Target, endoribonuclease YbeY from Actinomycetota: MIRPAPPTGPRKRRRADEGTLEVFVTDEQDERPVDVVRWEALARGVLEAEGVEGDAELALLFVDEATIAELNGTFMGQQGPTDVLAFPIDDDEITVGRSPDGSTTGPDREPPSDVPLLLGDVVICPLVADRNAPEHAGTYDDEIALLVVHGILHVLGHDHAEPEETALMQARERELLARYHRSAS

Starting design, a 63-residue minibinder: PKILIEVFILYHSILAEPGPSAQDYRDAIKYFKIQAKKLSGNERKFIEMYARYLEKRLAKLLQ

The two are predicted to dock like this:
């Protein structure tokens, strides 16, 4: 029987191998070159390693500095640009009377199984990433890779509000980068 | 000026609101379908994906 457990965060996966994991990558900027094929492959590898299988979807958007500054203001209440934003979709698993992660999900029923699970969206500004790279991951490609992994972990419910959570997330980021991304320093 | 970014903002604004009305969903879905027709390739696919998920949320709301 394939039945998701009542989760504390986003729905992690469906029963294995019965559908497609879709990563939709769109380059909406011309400030820096973006190898969309490379970043789609990285995102897919990360999702598979995190246990996301079957009918699930993630969107990865590359935007210019003005656009990410607008999104940062609109959705995070912060002024100015940032390097990455993550937009997790609330878990559509439903528990009557309470949600394990505090989400405002609907009635206590599983969603229809013919709908792919929308995990969320990751938005990256390549210009900000390139600007930060020398003081952070080193190269532009290494920085983009880090932001892709970081954004996906956020979408999947990893949190870094507390120091212990930050350390765990950073350790996972290093592991995923080592496995799916090879830097050239 | 970028249609996909306008759609992205509206999509996530609706998801961020507590309890959007059925009409809020219907209005957004209609708008997304109109905008998708102006685009092609992956941009059109993104908007069509967002419209599909809003349709599923609307159907759930109306149950």
């Amino acid at each position: 029987m394939i039945r998701p457990a009542p989760p504390t965060g986003p729905r992690k996966r469906r029963r294995a191998d019965e559908g497609t994991l879709e990563v939709f990558v769109t380059d909406e900027q011309d400030e820096r070159p973006v190898d969309v094929v490379r970043w789609e492959a990285l995102a897919r590898g990360v999702l598979e390693a995190e246990g996301v299988e079957g009918d699930a979807e993630l969107a990865l958007l590359f935007v210019d500095e003005a656009t990410i500054a607008e999104l940062n203001g609109t959705f995070m209440g912060q002024q100015g640009p940032t390097d990455v934003l993550a937009f997790p979709i609330d878990d559509d698993e439903i528990t009557v009377g309470r949600s394990p992660d505090g989400s405002t999900t609907g009635p206590d029923r599983e969603p229809p199984s013919d709908v792919p699970l929308l995990l969320g969206d990751v938005v990256i500004c390549p210009l900000v990433a390139d600007r930060n790279a020398p003081e952070h991951a080193g190269t532009y490609d290494d920085e983009i890779a880090l932001l892709v992994v970081h954004g996906i972990l956020h979408v999947l419910g990893h949190d870094h509000a507390e120091p212990e959570e930050t350390a765990l997330m950073q350790a996972r980021e290093r592991e995923l980068l080592a496995r799916y991304h090879r830097s050239a320093s | 000026p970028k249609i996909l970014i306008e759609v992205f903002i509206l999509y996530h604004s609706i998801l961020a609101e507590p309890g959007p009305s059925a009409q809020d969903y219907r209005d957004a879905i209609k708008y997304f379908k109109i905008q998708a027709k102006k685009l092609s390739g992956n941009e059109r696919k993104f908007i069509e994906m967002y419209a599909r998920y809003l349709e599923k949320r609307l159907a759930k709301l109306l149950q």

The site centred on target strands carrying Phe24, Ala59, Leu61, Phe87 and Val123, with acidic Asp121 among them. A helix supplied Leu71 and Phe75, while loops added both nonpolar and acidic side chains. The binder met this surface with helices 1 and 3. All structures and binding outcomes here came from computational assessment of predicted interfaces, and none was measured. Each mutant was compared with the baseline, the best design up to that point.

## Mutant 1: I5D, H12I

In binder helix 1, Ile5 had touched target Glu28 and Thr67, while His12 lay against target Phe75 and Phe87 and hydrogen-bonded to Asp121. The predicted effect of replacing both was strongly negative. The mutant could not be placed reliably on the target. An aspartate near acidic Glu28 and loss of the histidine's hydrogen bond were both plausible causes.

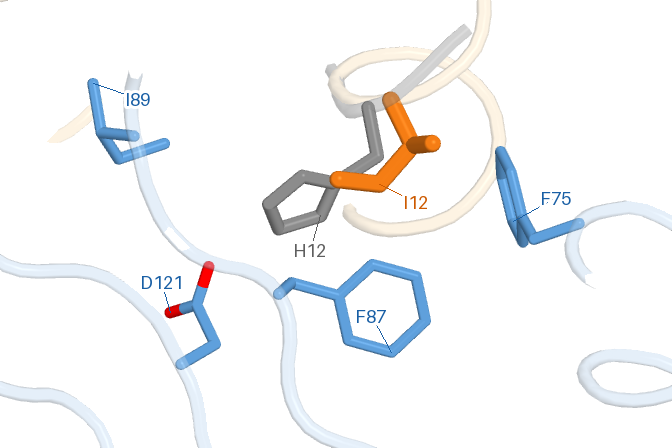
H12I overlaid on the baseline pose, with the old side chain gray, the new one orange, and target Phe75, Phe87, Ile89 and Asp121 blue. Each close-up shows one of several predicted models, with close polar atoms joined by dashes; the text counts only contacts that most of the models share.

## Mutant 2: K60V

Binder Lys60, near the end of helix 3, had only grazed target Asp92. Predicted affinity was essentially unchanged, and the baseline stayed. The valine touched target Glu93, with small contact shifts elsewhere, suggesting a peripheral position that contributed little.

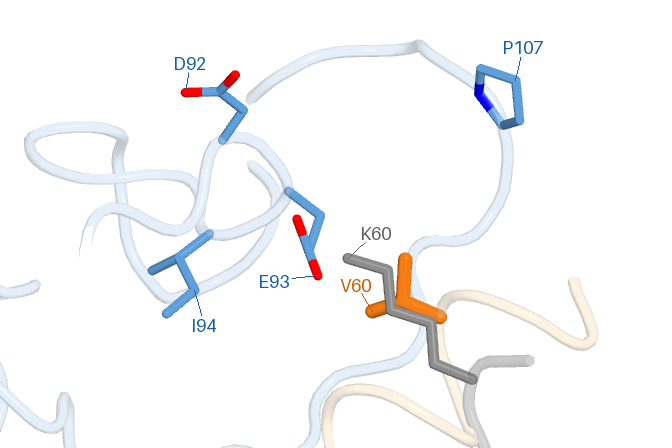
K60V beside target Asp92, Glu93 and Ile94.

## Mutant 3: F8M, R52A

Binder Phe8, in helix 1, had sat among target Leu61, Leu71, Phe87, Asp121 and Val123. Binder Arg52, in helix 3, had formed a salt bridge with target Glu57. The mutant underperformed in silico. Methionine reached only Leu71 and Val123, and alanine traded the bridge for contact with target Val115. Either a less completely filled pocket or the missing charge pair could have been responsible.

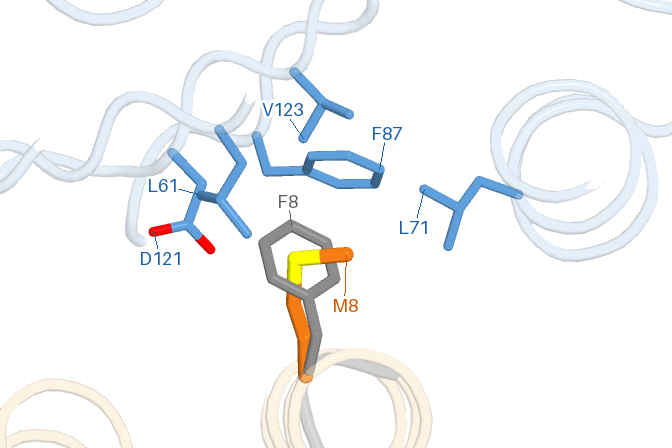
F8M among target Leu61, Leu71, Phe87, Asp121 and Val123.

## Mutant 4: K2S, F46I

Lys2, in the binder's opening loop, had bonded to the backbone of target Glu28 and paired with Asp64. Binder Phe46, in helix 3, had rested on target Ala59. Predicted affinity decreased. The binder adopted another pose, with the serine lacking a steady partner and the isoleucine against target Thr67, Glu70 and Leu71. The shift could not be assigned to either replacement alone.

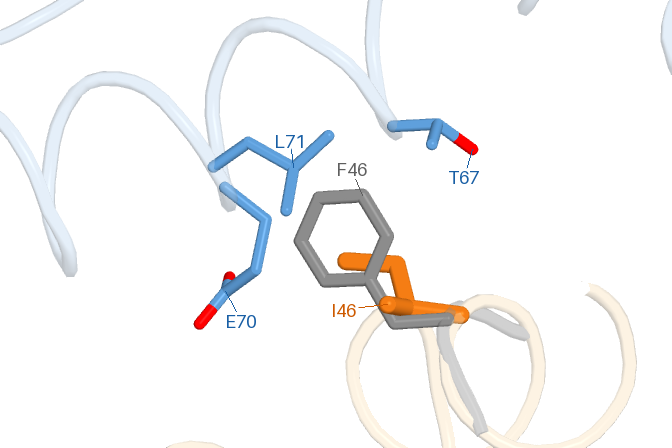
F46I near target Thr67, Glu70 and Leu71, with the baseline overlaid on the mutant's pose.

## Mutant 5: F8D

This replacement put aspartate where the binder's Phe8 ring had met target Leu61, Leu71, Phe87, Asp121 and Val123. It was expected to hurt severely. No dependable binding arrangement emerged. Burying a carboxylate among nonpolar side chains, next to another aspartate, was probably costly, as was losing the ring's packing.

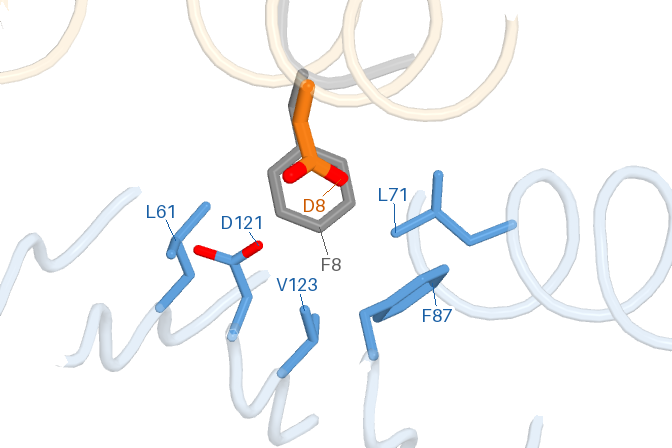
F8D overlaid on the baseline pose among target Leu61, Leu71, Phe87, Asp121 and Val123.

## Mutant 6: L4R, F46M

Binder Leu4, in helix 1, had lain against target Thr26 and Glu28, and binder Phe46 against target Ala59. Together the replacements had a negative predicted effect. Arginine added a salt bridge to Glu28, and methionine spread across target Phe24, Thr26, Ala59 and Leu61, although binder Lys2 lost its hydrogen bond to the target backbone. These mostly richer contacts did not explain the decline.

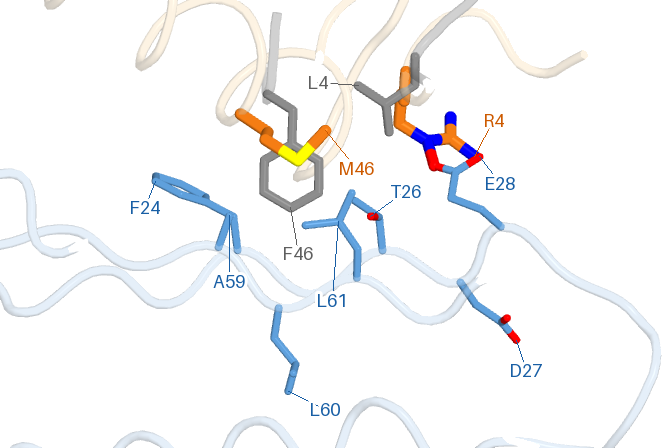
F46M and L4R with target Phe24, Thr26, Glu28, Ala59 and Leu61.

## Mutant 7: K30R, Y53N

Binder Lys30, in helix 2, had no consistent target partner. Binder Tyr53, in helix 3, had covered target Val115, Pro116 and Leu118 and bonded to the Pro116 backbone. The mutant outperformed the starting design in silico and became the baseline, carrying both replacements forward.

Arginine remained out of contact, while asparagine still touched Leu118 and hydrogen-bonded to target Asp90. Binder Lys56 also paired with Asp90, and binder His12 and Leu15 reached target Ile89. The smaller polar side chain may have let the binder settle against this loop, though neither replacement was tested alone.

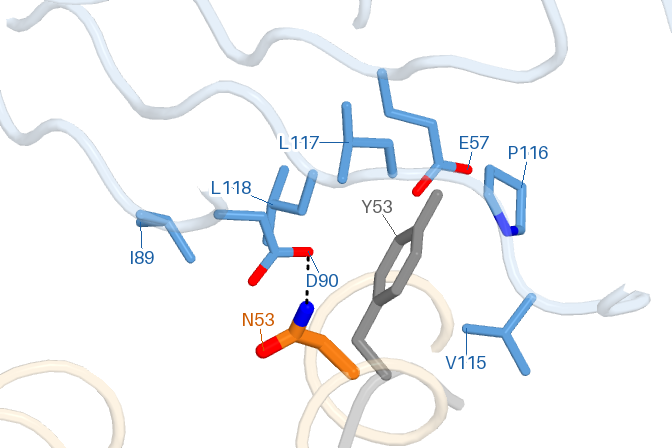
Y53N with target Ile89, Asp90, Val115, Pro116 and Leu118.

## Mutant 8: F46I

In the new baseline, binder Phe46 had contacted target Ala59 and Leu61. With isoleucine there, predicted affinity increased, and the replacement was kept. Ile46 lay on target Phe24, Thr26 and Ala59, while binder Asn42 and Glu43 gained contact with target Phe24 and Glu28, respectively. A compact branched side chain apparently suited these strands in this setting. The contrast with mutant 4 could have reflected either the accompanying K2S there or the different baseline.

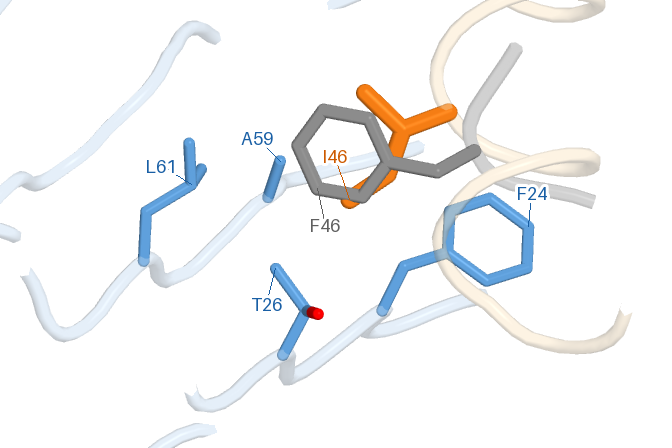
F46I against target Phe24, Thr26, Ala59 and Leu61.

## Mutant 9: K2H, H12R

Binder Lys2 now formed a salt bridge with target Glu28. Binder His12 touched target Phe75, Phe87 and Ile89 and hydrogen-bonded to Asp121. The double mutant underperformed by a wide margin in silico. In an altered pose, the new histidine had no lasting contact, and arginine touched Ile89 and bonded to the backbone of target Phe87 and Pro88. Arginine may have been too long for the original niche, although K2H could have contributed.

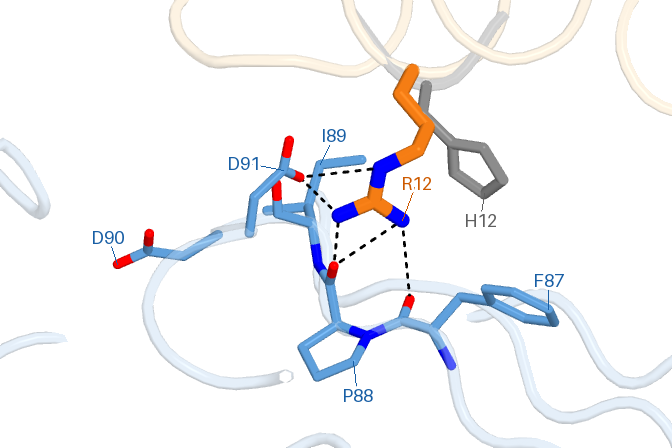
H12R near target Phe87, Pro88 and Ile89, with the baseline overlaid on the mutant's pose.

## Mutant 10: I9W, E43D

Binder Ile9, in helix 1, had nestled against target Leu71 and Phe75. Binder Glu43, in helix 3, had touched the similarly charged target Glu28. Predicted affinity decreased sharply. The binder moved, leaving tryptophan without a stable partner and aspartate near another acid, target Glu70. The bulky indole perhaps did not fit against the target helix, but its role was not isolated.

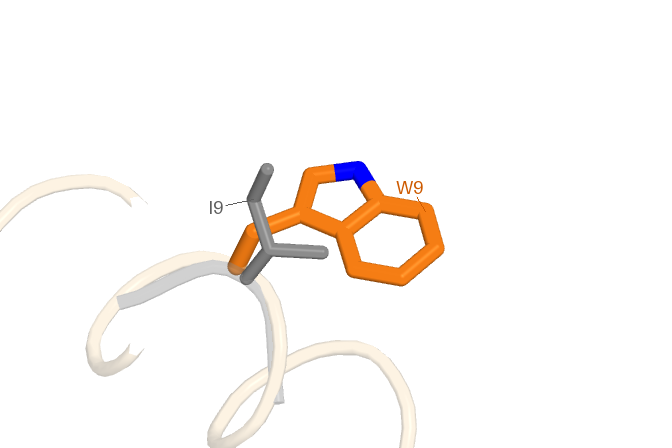
I9W, with the baseline overlaid on the mutant's pose and no target residue close enough to draw.

## Mutant 11: N42R, E43N

In binder helix 3, Asn42 had touched target Phe24 and bonded to the Val25 backbone, while its neighbour Glu43 faced target Glu28. The predicted effect was neutral, so neither replacement was kept. Arginine preserved the backbone bond, asparagine hydrogen-bonded to target Thr26 and Glu28, and binder Lys2 paired with target Asp64. Relieving the apparent charge repulsion brought no net benefit in this combination.

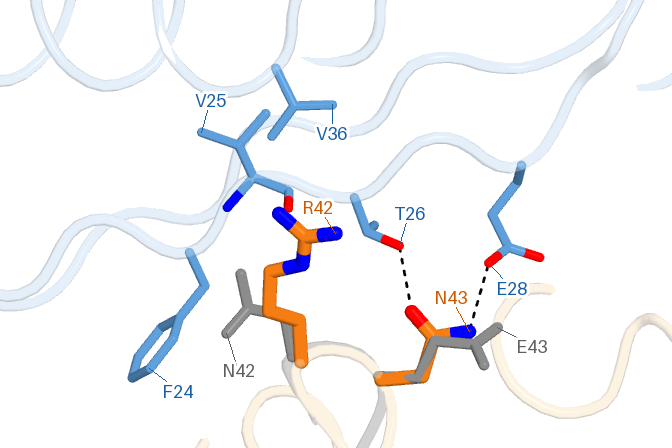
N42R and E43N with target Phe24, Val25, Thr26 and Glu28.

## Mutant 12: F8Y, R57H

Binder Phe8 had occupied its largely nonpolar pocket. Binder Arg57, in helix 3, had bonded to the backbone of target Ile89 and formed a salt bridge with Asp90. The pair of replacements was expected to hurt. Tyrosine retained the pocket contacts and added a hydrogen bond to target Asp121, but histidine disengaged, and binder Tyr11, His12 and Leu15 all lost target Ile89. A looser hold on that loop was one possible cause, and the cost of burying a hydroxyl another.

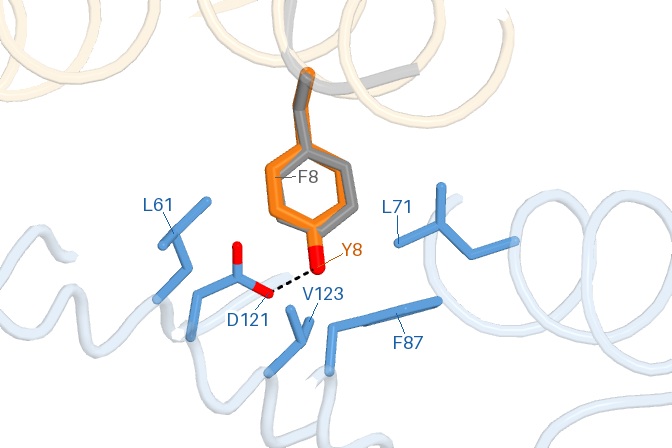
F8Y among target Leu61, Leu71, Phe87, Asp121 and Val123.

## Mutant 13: Y50V

Binder Tyr50, in helix 3, had leaned on target Asp121 and hydrogen-bonded to it. Valine produced a large decrease in predicted affinity. The pose changed, and the new side chain had no steady contact. Being short and nonpolar, it probably left the target carboxylate without an important partner.

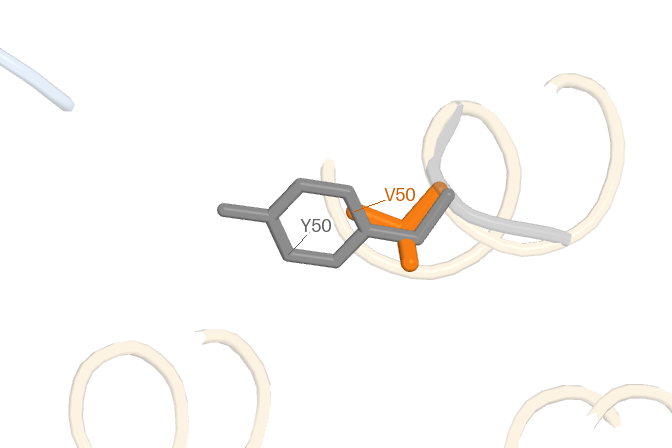
Y50V, with the baseline overlaid on the mutant's pose and no target residue within drawing range.

## Mutant 14: M49R

Binder Met49, in helix 3, had stretched across target Phe24, Glu57 and Leu118. The mutant performed about as well as the baseline in silico and was not adopted. Arginine kept those contacts and added a salt bridge to target Asp121. Its long aliphatic stem likely stood in for methionine, while the cost of desolvating its charge may have offset the bridge.

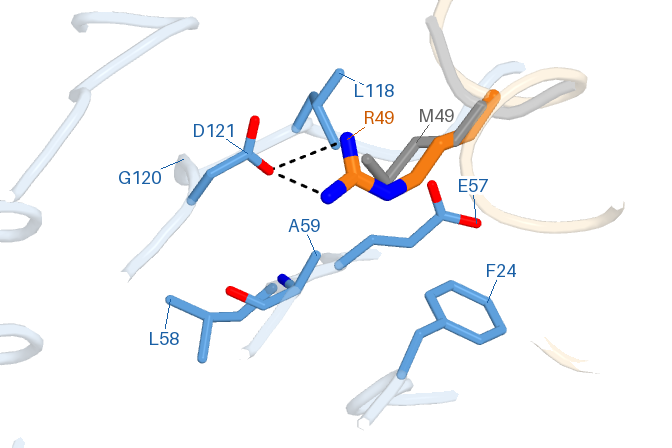
M49R with target Phe24, Glu57, Leu118 and Asp121.

## Mutant 15: F8L

Leucine replaced the binder ring enclosed by target Leu61, Leu71, Phe87, Asp121 and Val123. The predicted effect was strongly negative. In a different pose, the leucine touched only target Phe75. Hydrophobic character alone seemed insufficient, and the pocket probably needed the size and flat face of phenylalanine.

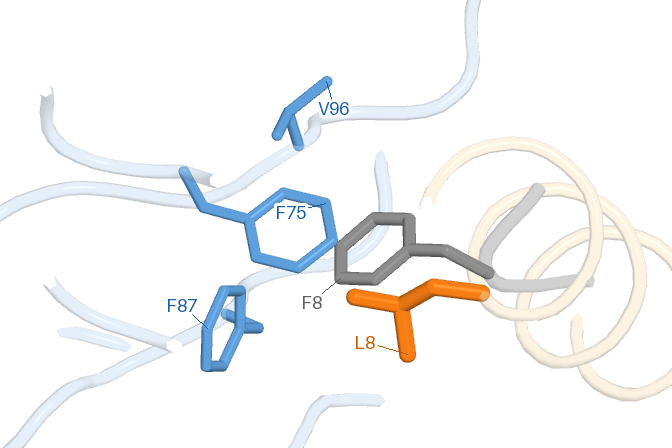
F8L near target Phe75, Phe87 and Val96, with the baseline overlaid on the mutant's pose.

## Mutant 16: L39Q

Binder Leu39, in the loop before helix 3, had made no persistent target contact. Glutamine was expected neither to help nor to hurt, and the baseline stood. It also stayed clear of the target, which likely explained the tolerance.

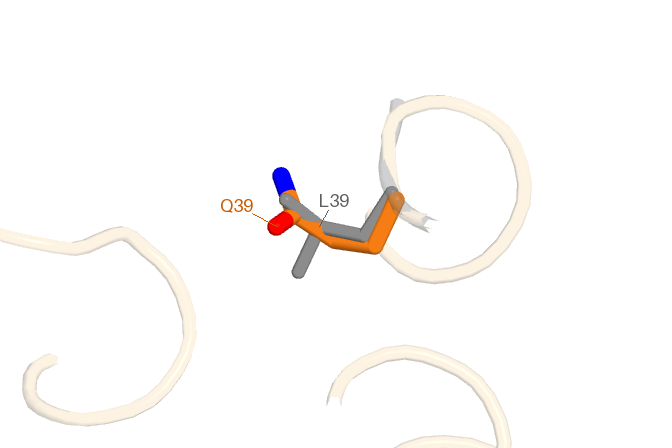
L39Q, with no target residue near enough to show.

## Mutant 17: K2G, Y11F

Binder Lys2 had paired with target Glu28, and binder Tyr11, in helix 1, had touched target Ile89. Predicted affinity held roughly level, and neither replacement was retained. Glycine gave up the salt bridge, while phenylalanine contacted target Ile89 and Leu118. Both the lysine and the tyrosine hydroxyl appeared dispensable, unless opposing effects cancelled.

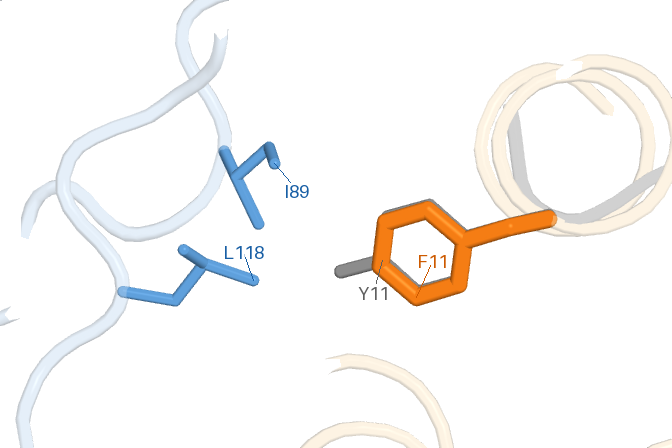
Y11F beside target Ile89 and Leu118.

## Mutant 18: Y50R, K60V

Binder Tyr50 had hydrogen-bonded to target Asp121, whereas binder Lys60 had no regular partner. The mutant roughly matched the baseline in silico and did not displace it. Arginine formed a salt bridge with Asp121, and valine stayed off the target. Alongside Y50V, this suggested that position 50 needed a long side chain able to donate a hydrogen bond to that carboxylate.

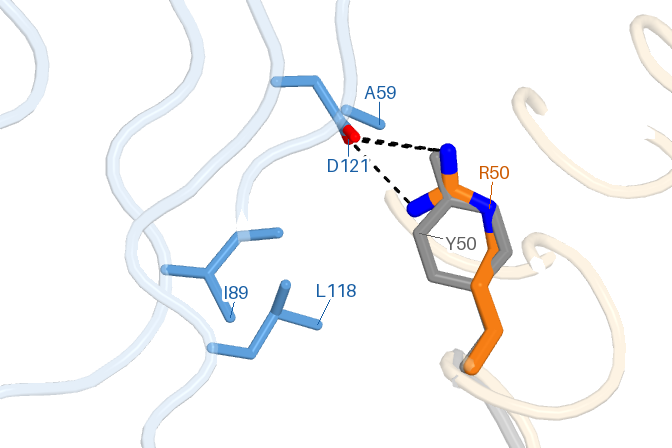
Y50R with target Ala59, Ile89, Leu118 and Asp121.

## What the predictions favored

The best design of the series was mutant 8, which carried K30R, F46I and Y53N and far outperformed the starting design in silico, with a confidently modelled interface.

Its sequence: PKILIEVFILYHSILAEPGPSAQDYRDAIRYFKIQAKKLSGNERKIIEMYARNLEKRLAKLLQ

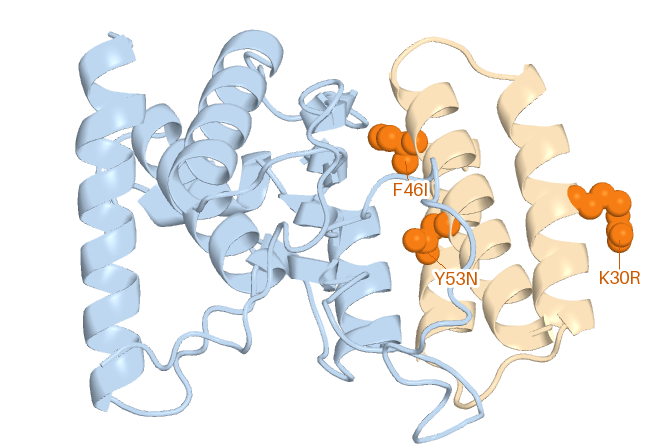
The whole final complex, with the target pale blue, the binder pale orange, and the K30R, F46I and Y53N side chains as orange spheres.

On binder helix 1, the predictions favored Phe8 in the pocket formed by target Leu61, Leu71, Phe87 and Val123, since every mutant that replaced it fell behind. They also favored keeping binder Ile9 against the target helix and binder His12 within reach of target Asp121, although that evidence came from double replacements.

On binder helix 3, they favored compact, nonpolar Ile46 over the strands, a long side chain such as methionine or arginine at 49, and tyrosine or arginine at 50 to engage target Asp121. In the best model, binder Asn53, Lys56 and Arg57 supplied polar and positive partners for target Asp90, while helix 1 covered neighbouring Ile89. Binder positions 39 and 60 tolerated the replacements tried.

The clearest things to avoid were a smaller or acidic residue at binder position 8 and a short nonpolar one at 50. Extra salt bridges and hydrogen bonds did not reliably raise predicted affinity. The models favored a filled aromatic pocket, partners for target Asp121, and a close fit to both the strands and the target's Ile89–Asp90 loop.